The target is a bacterial BrnT family toxin.

Target sequence: MIIDYDPNKSARNEQERGLPFTAAECFDWDGAVFSEDTRNDYPERRFIGLGKIGERVHVVCFTPITDGIRVISLRKANAREVRSYENATHE

Starting nanobody (VHH), numbered sequentially along the chain: QLQLVESGGGLVQAGGSLRLSCTASGSPFTMGWFRQGPGKEREFVASILVSTGSTYYVDSVKGRFTISRDNAKNTLYLQMNSLKSEDTAVYYCAALTVTPDGLERHWGKGTRVTVSS

Predicted complex (target, then binder):
């Protein structure tokens, strides 16, 4: 099982946010809260993971692929999302 | 499809050690251990990202527990040292798999660990 991504998107995210998509390898997948992103009519199903990298809550958007997942976006969570994560995981 | 079989639980005195094992029948995205103590909710203990070997631990077990995986045997281990009474729980092997519907959680049947003083 692998974590795949568009290297150009990853480089842009690193420049703009300091977060290359390889940081998803440090994401706490097992402790994360997941939901499906149905806000738009995407060509493939998209999922949102709310979970930690180090001590900070992050948001990963990803889609399943044959041998793993493809990361679409990665960012720090905002205050509302941090509270949601804390409530769902009981701190 | 994915099946998880734990072993290695038992009764041990405080300060002692145990090693738990879990064999998986498939190709998980992550593997890990959760535990459920008496009257408590199931809580995360440790996990490993299969692709990189990156590990995570809950703070209460850091320095005492070590998670590892034998890729050839598809077997997950939890080495538990310096055991305390608060480590008493049913320990569940867990895995995340990738499906077209997202990440799917799988649980083993659990193995009981009792730490006596």
């Amino acid at each position: 099982m692998i974590i795949d991504y568009d290297p150009n998107k990853s480089a842009r995210n690193e420049q703009e946010r300091g977060l290359p998509f390889t940081a998803a390898e440090c994401f706490d997948w097992d402790g994360a809260v997941f939901s499906e992103d149905t806000r738009n009519d995407y060509p493939e199903r998209r999922f949102i993971g709310l979970g930690k990298i180090g001590e900070r809550v992050h948001v990963v958007c990803f889609t399943p692929i044959t041998d793993g997942i493809r990361v679409i976006s990665l960012r720090k969570a905002n205050a509302r999302e941090v509270r949601s994560y804390e409530n769902a995981t009981h701190e | 499809q994915l099946q998880l079989v734990e072993s290695g639980g038992g009764l041990v005195q405080a300060g002692g050690s145990l090693r738990l094992s879990c064999t998986a029948s498939g190709s998980p995205f992550t593997m890990g251990w959760f535990r459920q103590g008496p009257g408590k909710e199931r809580e995360f203990v440790a996990s490993i990202l299969v692709s990189t070997g990156s590990t995570y631990y809950v703070d209460s077990v850091k320095g005492r527990f070590t998670i590892s995986r034998d890729n050839a045997k598809n077997t997950l281990y939890l080495q538990m040292n310096s055991l305390k009474s608060e480590d008493t729980a049913v320990y569940y092997c867990a895995a995340l798999t990738v499906t077209p519907d997202g990440l799917e959680r799988h649980w083993g049947k659990g193995t009981r660990v009792t730490v006596s003083s």

Every structure and outcome here is a computed prediction, and none is a laboratory measurement.

The first mutant puts Y56F and G102F into the starting nanobody, which serves as the reference, and predicted binding is much weaker. In the reference, binder Y56 lies against target D28, while binder G102 only grazes target F47 and P64. The mutations remove a hydroxyl and put a large ring where there was no side chain. The mutant cannot be placed reliably on the target, so its contacts offer no explanation.

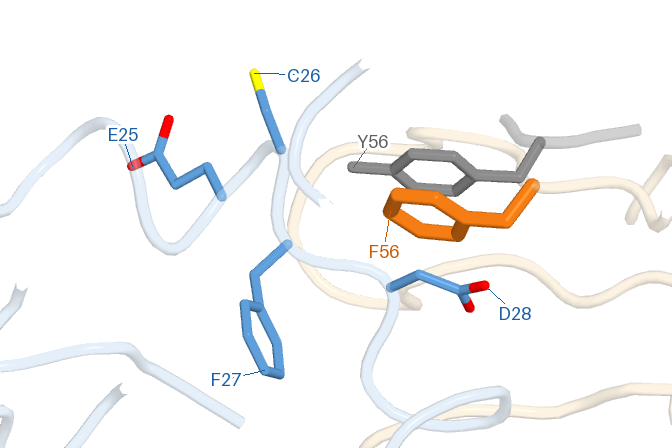
Y56F is shown near target E25, C26, F27 and D28, with the old side chain in gray, the new one in orange and target residues in blue. Dashes in these pictures mark polar contacts in a single prediction; a bond that most other predictions lack is treated as absent in the text.

T30Q with D101N brings a large predicted loss. Binder T30 hydrogen-bonds to target D30 in the reference, and binder D101 forms a salt bridge with target R45. Glutamine moves the polar group farther from the backbone, and asparagine keeps the shape of aspartate without its charge. Either could disturb these pairings, though no dependable structure emerges.

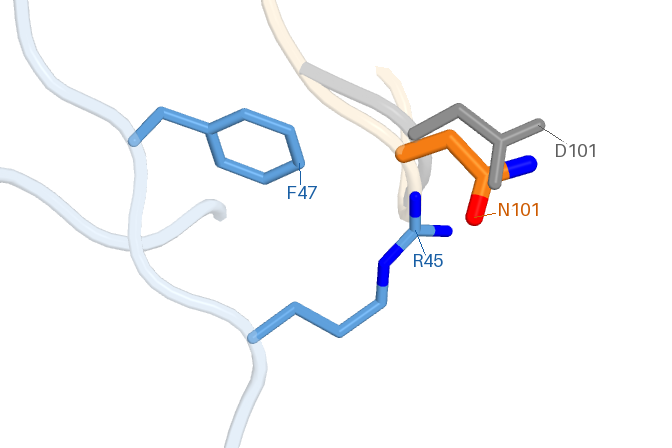
D101N is overlaid on the reference pose beside target R45 and F47.

Combining L49S, T52G and D101Y makes the modelled interaction far weaker and leaves the binding mode uncertain. Binder L49 and T52 both rest on target E25 in the reference, and the smaller replacements offer less surface there. Tyrosine also lacks the charge that pairs with target R45, so two separate patches may suffer at once.

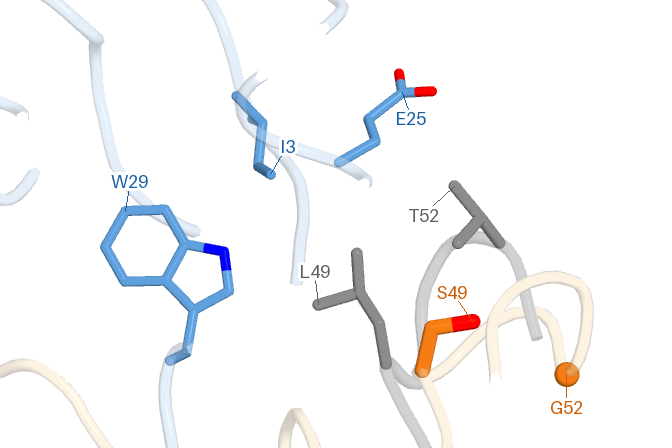
L49S and T52G are laid onto the reference pose near target I3, E25 and W29.

T30R, T99L and G102N together are predicted to weaken binding greatly. Arginine might seem a natural partner for target D30, but it is much longer than the threonine already hydrogen-bonded there. Binder T99 and G102 have only marginal contact around target P64, so changing them may act through loop shape. With no trustworthy pose, both ideas remain conjecture.

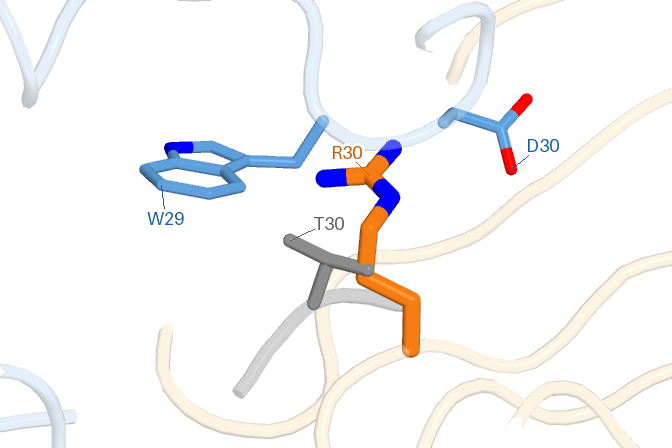
T30R is shown with target W29 and D30.

For T30K with D101M, predicted binding is much weaker. Lysine replaces the short hydrogen-bonding side chain next to target D30, and neutral methionine cannot keep the salt bridge to target R45. The complex is no longer modelled with confidence. Offering a positive charge to the target's aspartate is evidently not enough in this combination.

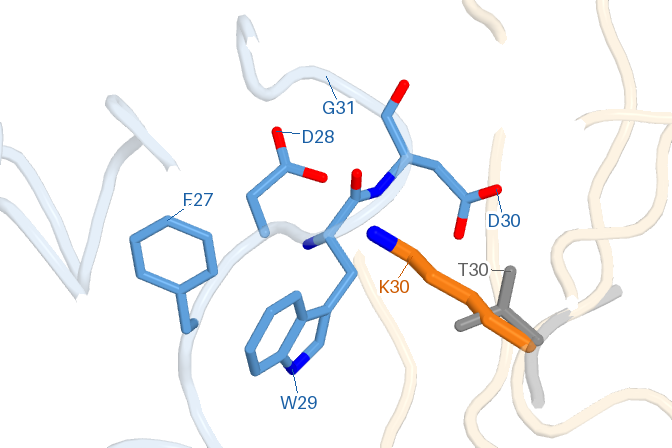
T30K is superimposed on the reference pose near target D28, W29 and D30.

The mutant carrying D101E, G102R and L103Y shows a large predicted loss. In the reference, binder L103 sits against an aromatic cluster of target W29, F34 and F62, a good setting for leucine. Tyrosine adds bulk and a hydroxyl there, glutamate lengthens the acid facing target R45, and arginine replaces a flexible glycine. No reliable placement is found, and the three effects cannot be separated.

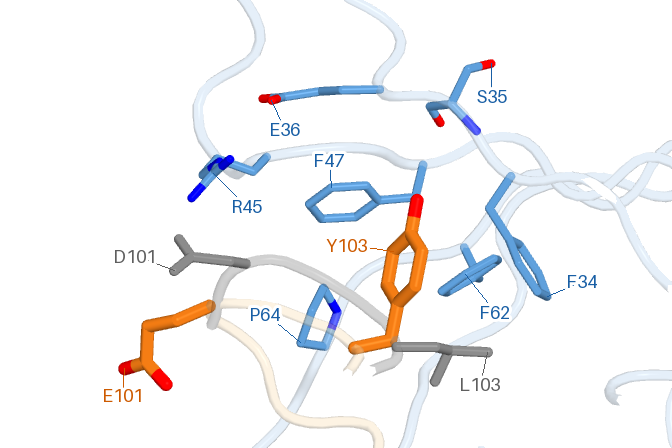
L103Y and D101E are overlaid on the reference pose among target F34, R45, F47 and F62.

With S47A, S54D and Y56L, the modelled interaction gets far weaker, and the nanobody's position becomes uncertain. Alanine lacks the hydroxyl through which binder S47 hydrogen-bonds to target D30. S54D puts an acid close to target E25, where it may be repelled, and Y56L changes the side chain covering target D28.

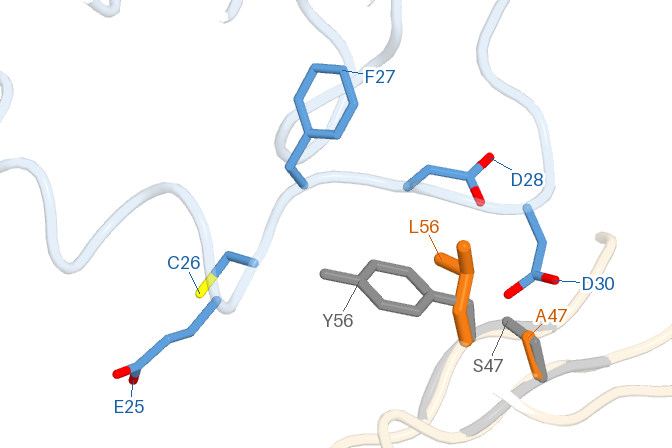
Y56L and S47A are laid onto the reference pose beside target C26, D28 and D30.

Pairing T52G with G102L is predicted to weaken binding sharply. One mutation removes the side chain touching target E25, and the other adds one near target F47 and P64. Leucine would suit those nonpolar neighbours chemically, but the loop may need glycine's small size or backbone freedom. There is no convincing pose against which to check this.

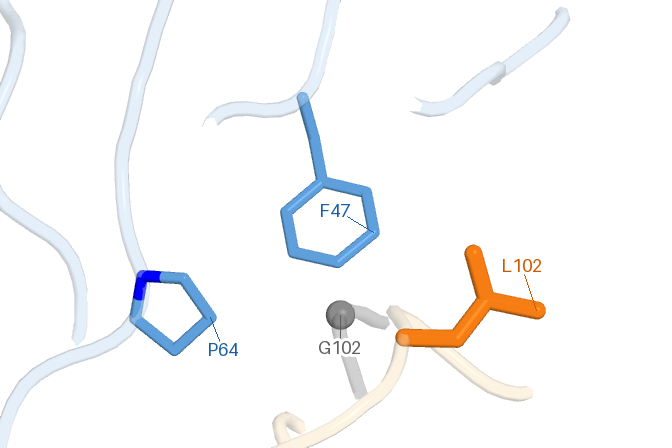
G102L is shown next to target F47 and P64.

A large predicted loss follows from T52V, D101S and L103R. Valine removes a hydroxyl beside target E25, serine gives up the charge facing target R45, and arginine brings a charge to target W29, F34 and F62. Burying a charge in a nonpolar patch is usually costly, although the mutant's structure is too uncertain to show whether that happens.

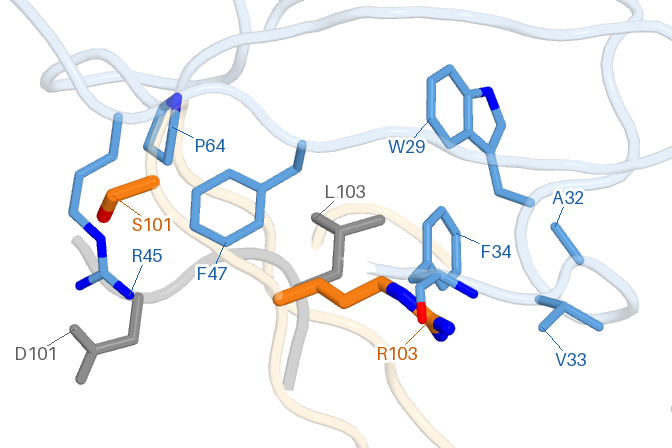
L103R and D101S are superimposed on the reference pose near target W29, F34, R45 and F47.

L96G with V98I leaves predicted binding much weaker, with no well-defined complex. In the reference, binder L96 covers target W29 and D30, and binder V98 nestles among target M1, P64, G68 and I69. Glycine removes the first set of side-chain contacts, while isoleucine's extra carbon could crowd the second.

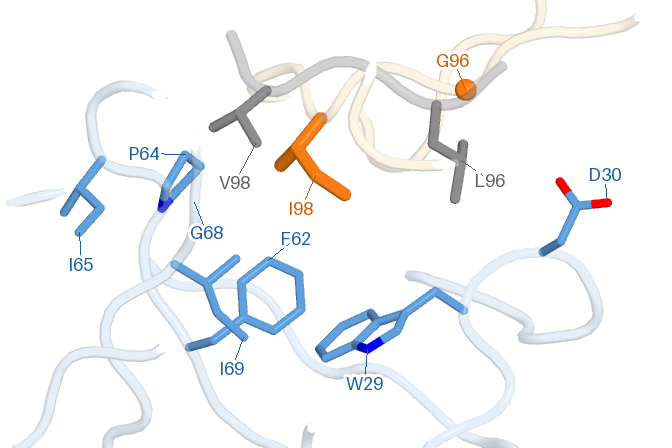
V98I and L96G are shown with target W29, D30, P64, G68 and I69.

Y56F, V98A and D101G make the modelled interaction far weaker. Here the new contacts can be read: binder F56 spreads over target C26, F27 and D28, but A98 reaches only target G68, losing M1, P64 and I69. Binder G101 makes a backbone hydrogen bond to target R45 in place of the salt bridge. The lost packing and charge pairing probably outweigh the ring's wider contact.

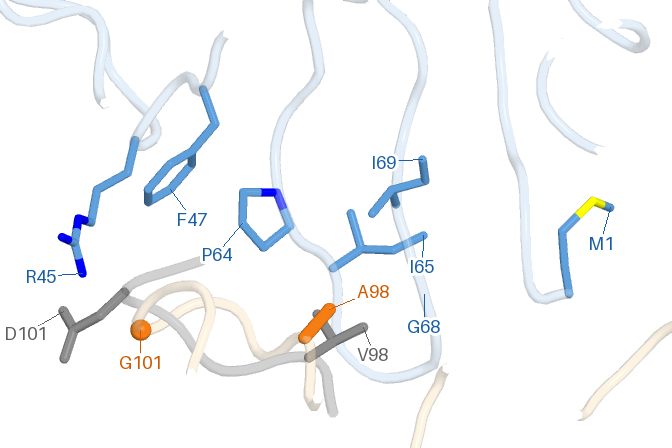
V98A and D101G are shown among target M1, R45, P64, G68 and I69.

T52Y with S54R gives a predicted gain, and this mutant becomes the reference. Where threonine touched only target E25, binder Y52 also lies against target I2 and I3 and hydrogen-bonds to the I3 backbone. Binder R54 packs against target E25, which serine hardly reached. Elsewhere, binder S51 gains a hydrogen bond to the target M1 backbone, and binder F44 loses contact with target D30. The longer side chains plausibly improve the hold on the target's N-terminal strand and nearby helix, though neither is tested alone.

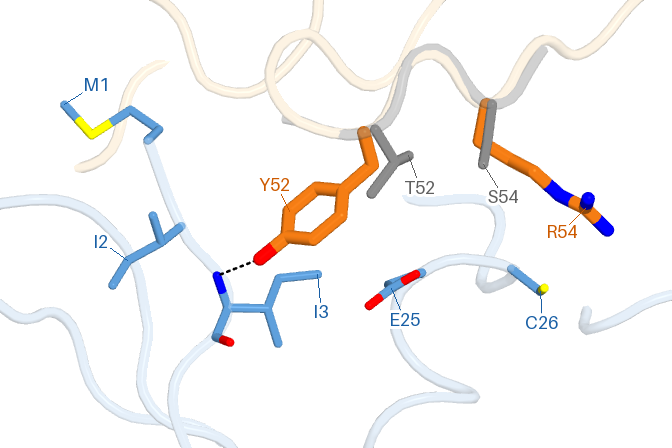
T52Y and S54R are shown beside target M1, I2, I3 and E25.

Adding F29V, T30R and G102K produces a large predicted loss and no dependable pose. The ring of binder F29 normally contacts target M1, I3, W29 and I69, a hydrophobic group that valine is probably too small to span. The other mutations put long, positive side chains in place of small residues near target D30 and P64, and may share the cost.

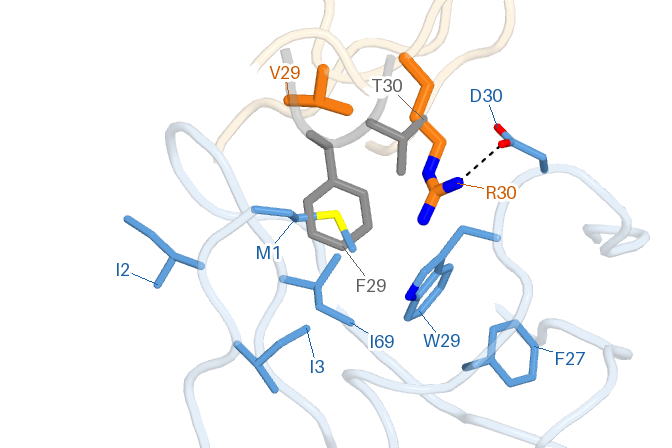
F29V and T30R are shown with target M1, I3, W29, D30 and I69.

S27Y, S47N and Y56L are predicted to strengthen binding, and all three pass into the reference. Binder Y27 rests on target M1, which serine only brushed. Binder N47 keeps the hydrogen bond to target D30, and binder F44 regains contact with that aspartate. Binder L56 still touches target D28 but gives up the packing on C26 and the hydrogen bonds to the C26 and F27 backbone that Y56 makes in the preceding reference. Those bonds appear dispensable here, although the contacts do not reveal which mutation supplies the gain.

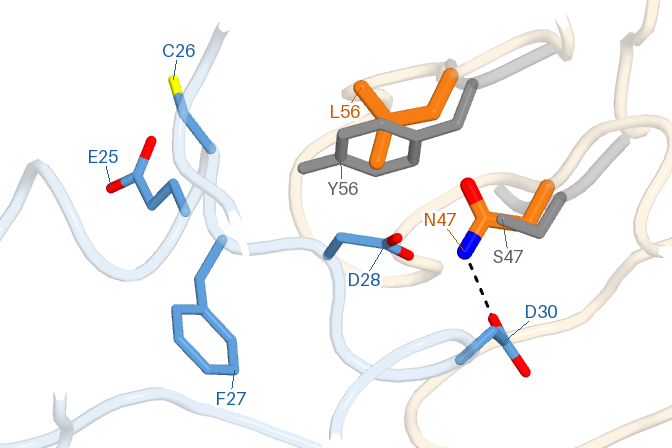
Y56L and S47N are shown near target C26, F27, D28 and D30.

With Y52F and T99L, predicted binding is far weaker. Binder F52 retains the packing on target I2, I3 and E25 but loses the hydrogen bond to the I3 backbone. Binder L99, like threonine, scarcely meets target P64, and binder S51 adds packing on target M1. The missing hydroxyl is the most visible explanation, but an effect of L99 on its loop cannot be excluded.

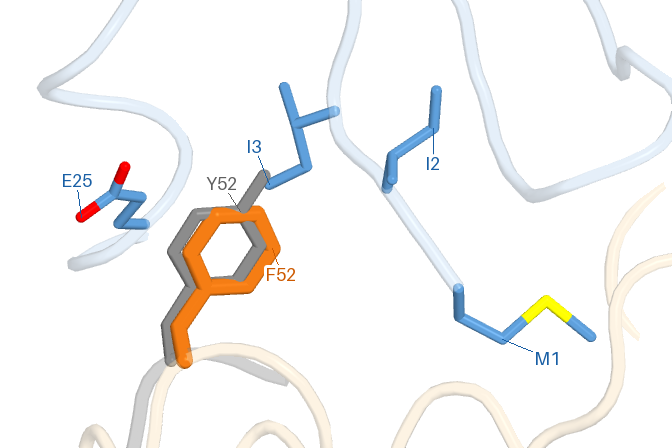
Y52F is shown against target M1, I2, I3 and E25.

D101Y together with L103T greatly weakens the modelled interaction, and the nanobody has no settled placement. Tyrosine removes the negative partner of target R45. Threonine is shorter and more polar than leucine, so it probably covers target W29, F34 and F62 less well.

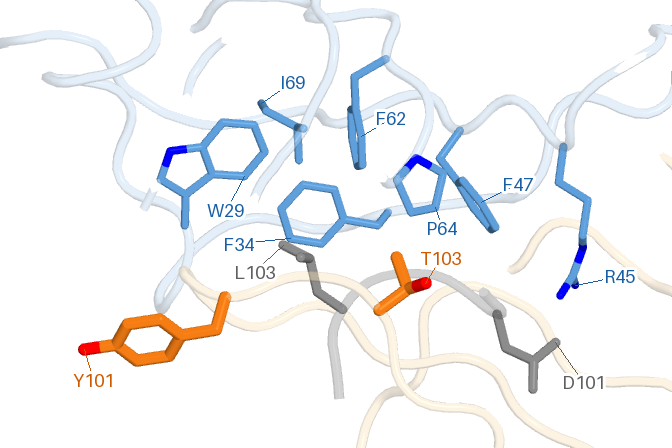
L103T and D101Y are shown among target W29, F34, R45 and F62.

The L56I and L103R mutant shows a large predicted loss. Exchanging leucine for its isomer beside target D28 is chemically mild, whereas arginine introduces a long, charged side chain at the target's aromatic cluster. L103R is therefore the likelier cause, though it is not isolated and the mutant yields no reliable structure.

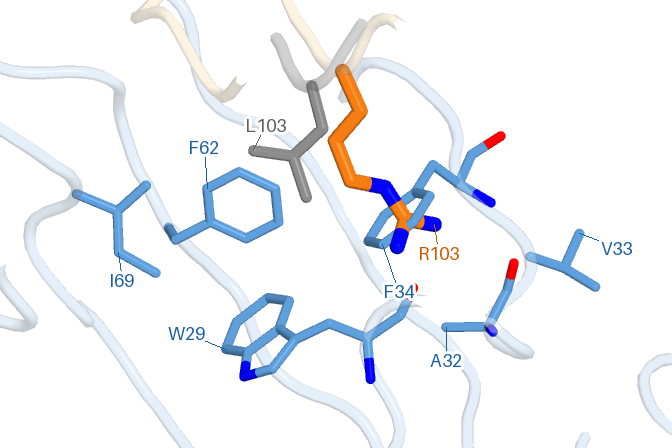
L103R is overlaid on the reference pose near target W29, F34 and F62.

With Y27S, P28T and S51R, the modelled interaction gets stronger, and the mutant becomes the reference. Returning to serine gives up the ring's packing on target M1, but binder T28 forms a backbone-to-backbone hydrogen bond with that residue, which proline only grazed. Replacing proline frees a backbone NH and relaxes the chain, either of which may allow this bond. Binder R51 trades serine's hydrogen bond to target M1 for packing on I2, while binder R54 loses a salt bridge that it makes with target E25 in the preceding reference. The new contacts seem to outweigh these losses.

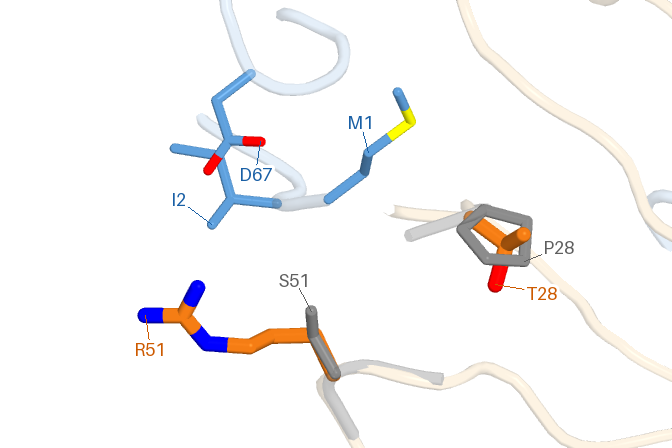
S51R and P28T are shown with target M1, I2 and D67.

This mutant is the best design overall, differing from the start by P28T, S47N, S51R, T52Y, S54R and Y56L. Its predicted binding is much stronger than that of the starting nanobody, and its interface is modelled with confidence.

Final sequence: QLQLVESGGGLVQAGGSLRLSCTASGSTFTMGWFRQGPGKEREFVANILVRYGRTLYVDSVKGRFTISRDNAKNTLYLQMNSLKSEDTAVYYCAALTVTPDGLERHWGKGTRVTVSS

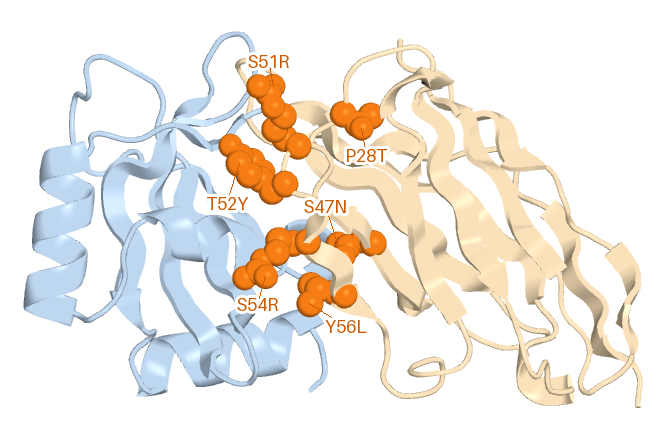
The whole final complex is shown with the target in pale blue, the binder in pale orange and the side chains that differ from the start as orange spheres.

The predictions favor a binder that covers the target's nonpolar surface with well-fitted hydrophobic side chains. Binder F29 spans target M1, I3, W29 and I69, binder L96 lies on target W29, binder V98 fits beside target P64 and I69, and binder L103 meets target W29, F34 and F62. They also favor polar partners for two target charges: binder T30, N47 and R105 hydrogen-bond to D30, with R105 adding a salt bridge, and binder D101 pairs with R45.

At the target's N-terminus, the favored design bonds to the backbone, using binder Y52 for target I3 and the main chain of binder T28 for target M1. Binder L49, R51, R54 and L56 add packing on target E25, I2, C26 and D28, respectively.

Because the mutations come in groups, the cautions are inferences. The predictions argue against shrinking binder F29, L96 or V98, lengthening T30, neutralizing D101, giving G102 a side chain, putting a polar or charged residue in place of L103, or removing the hydroxyl of Y52.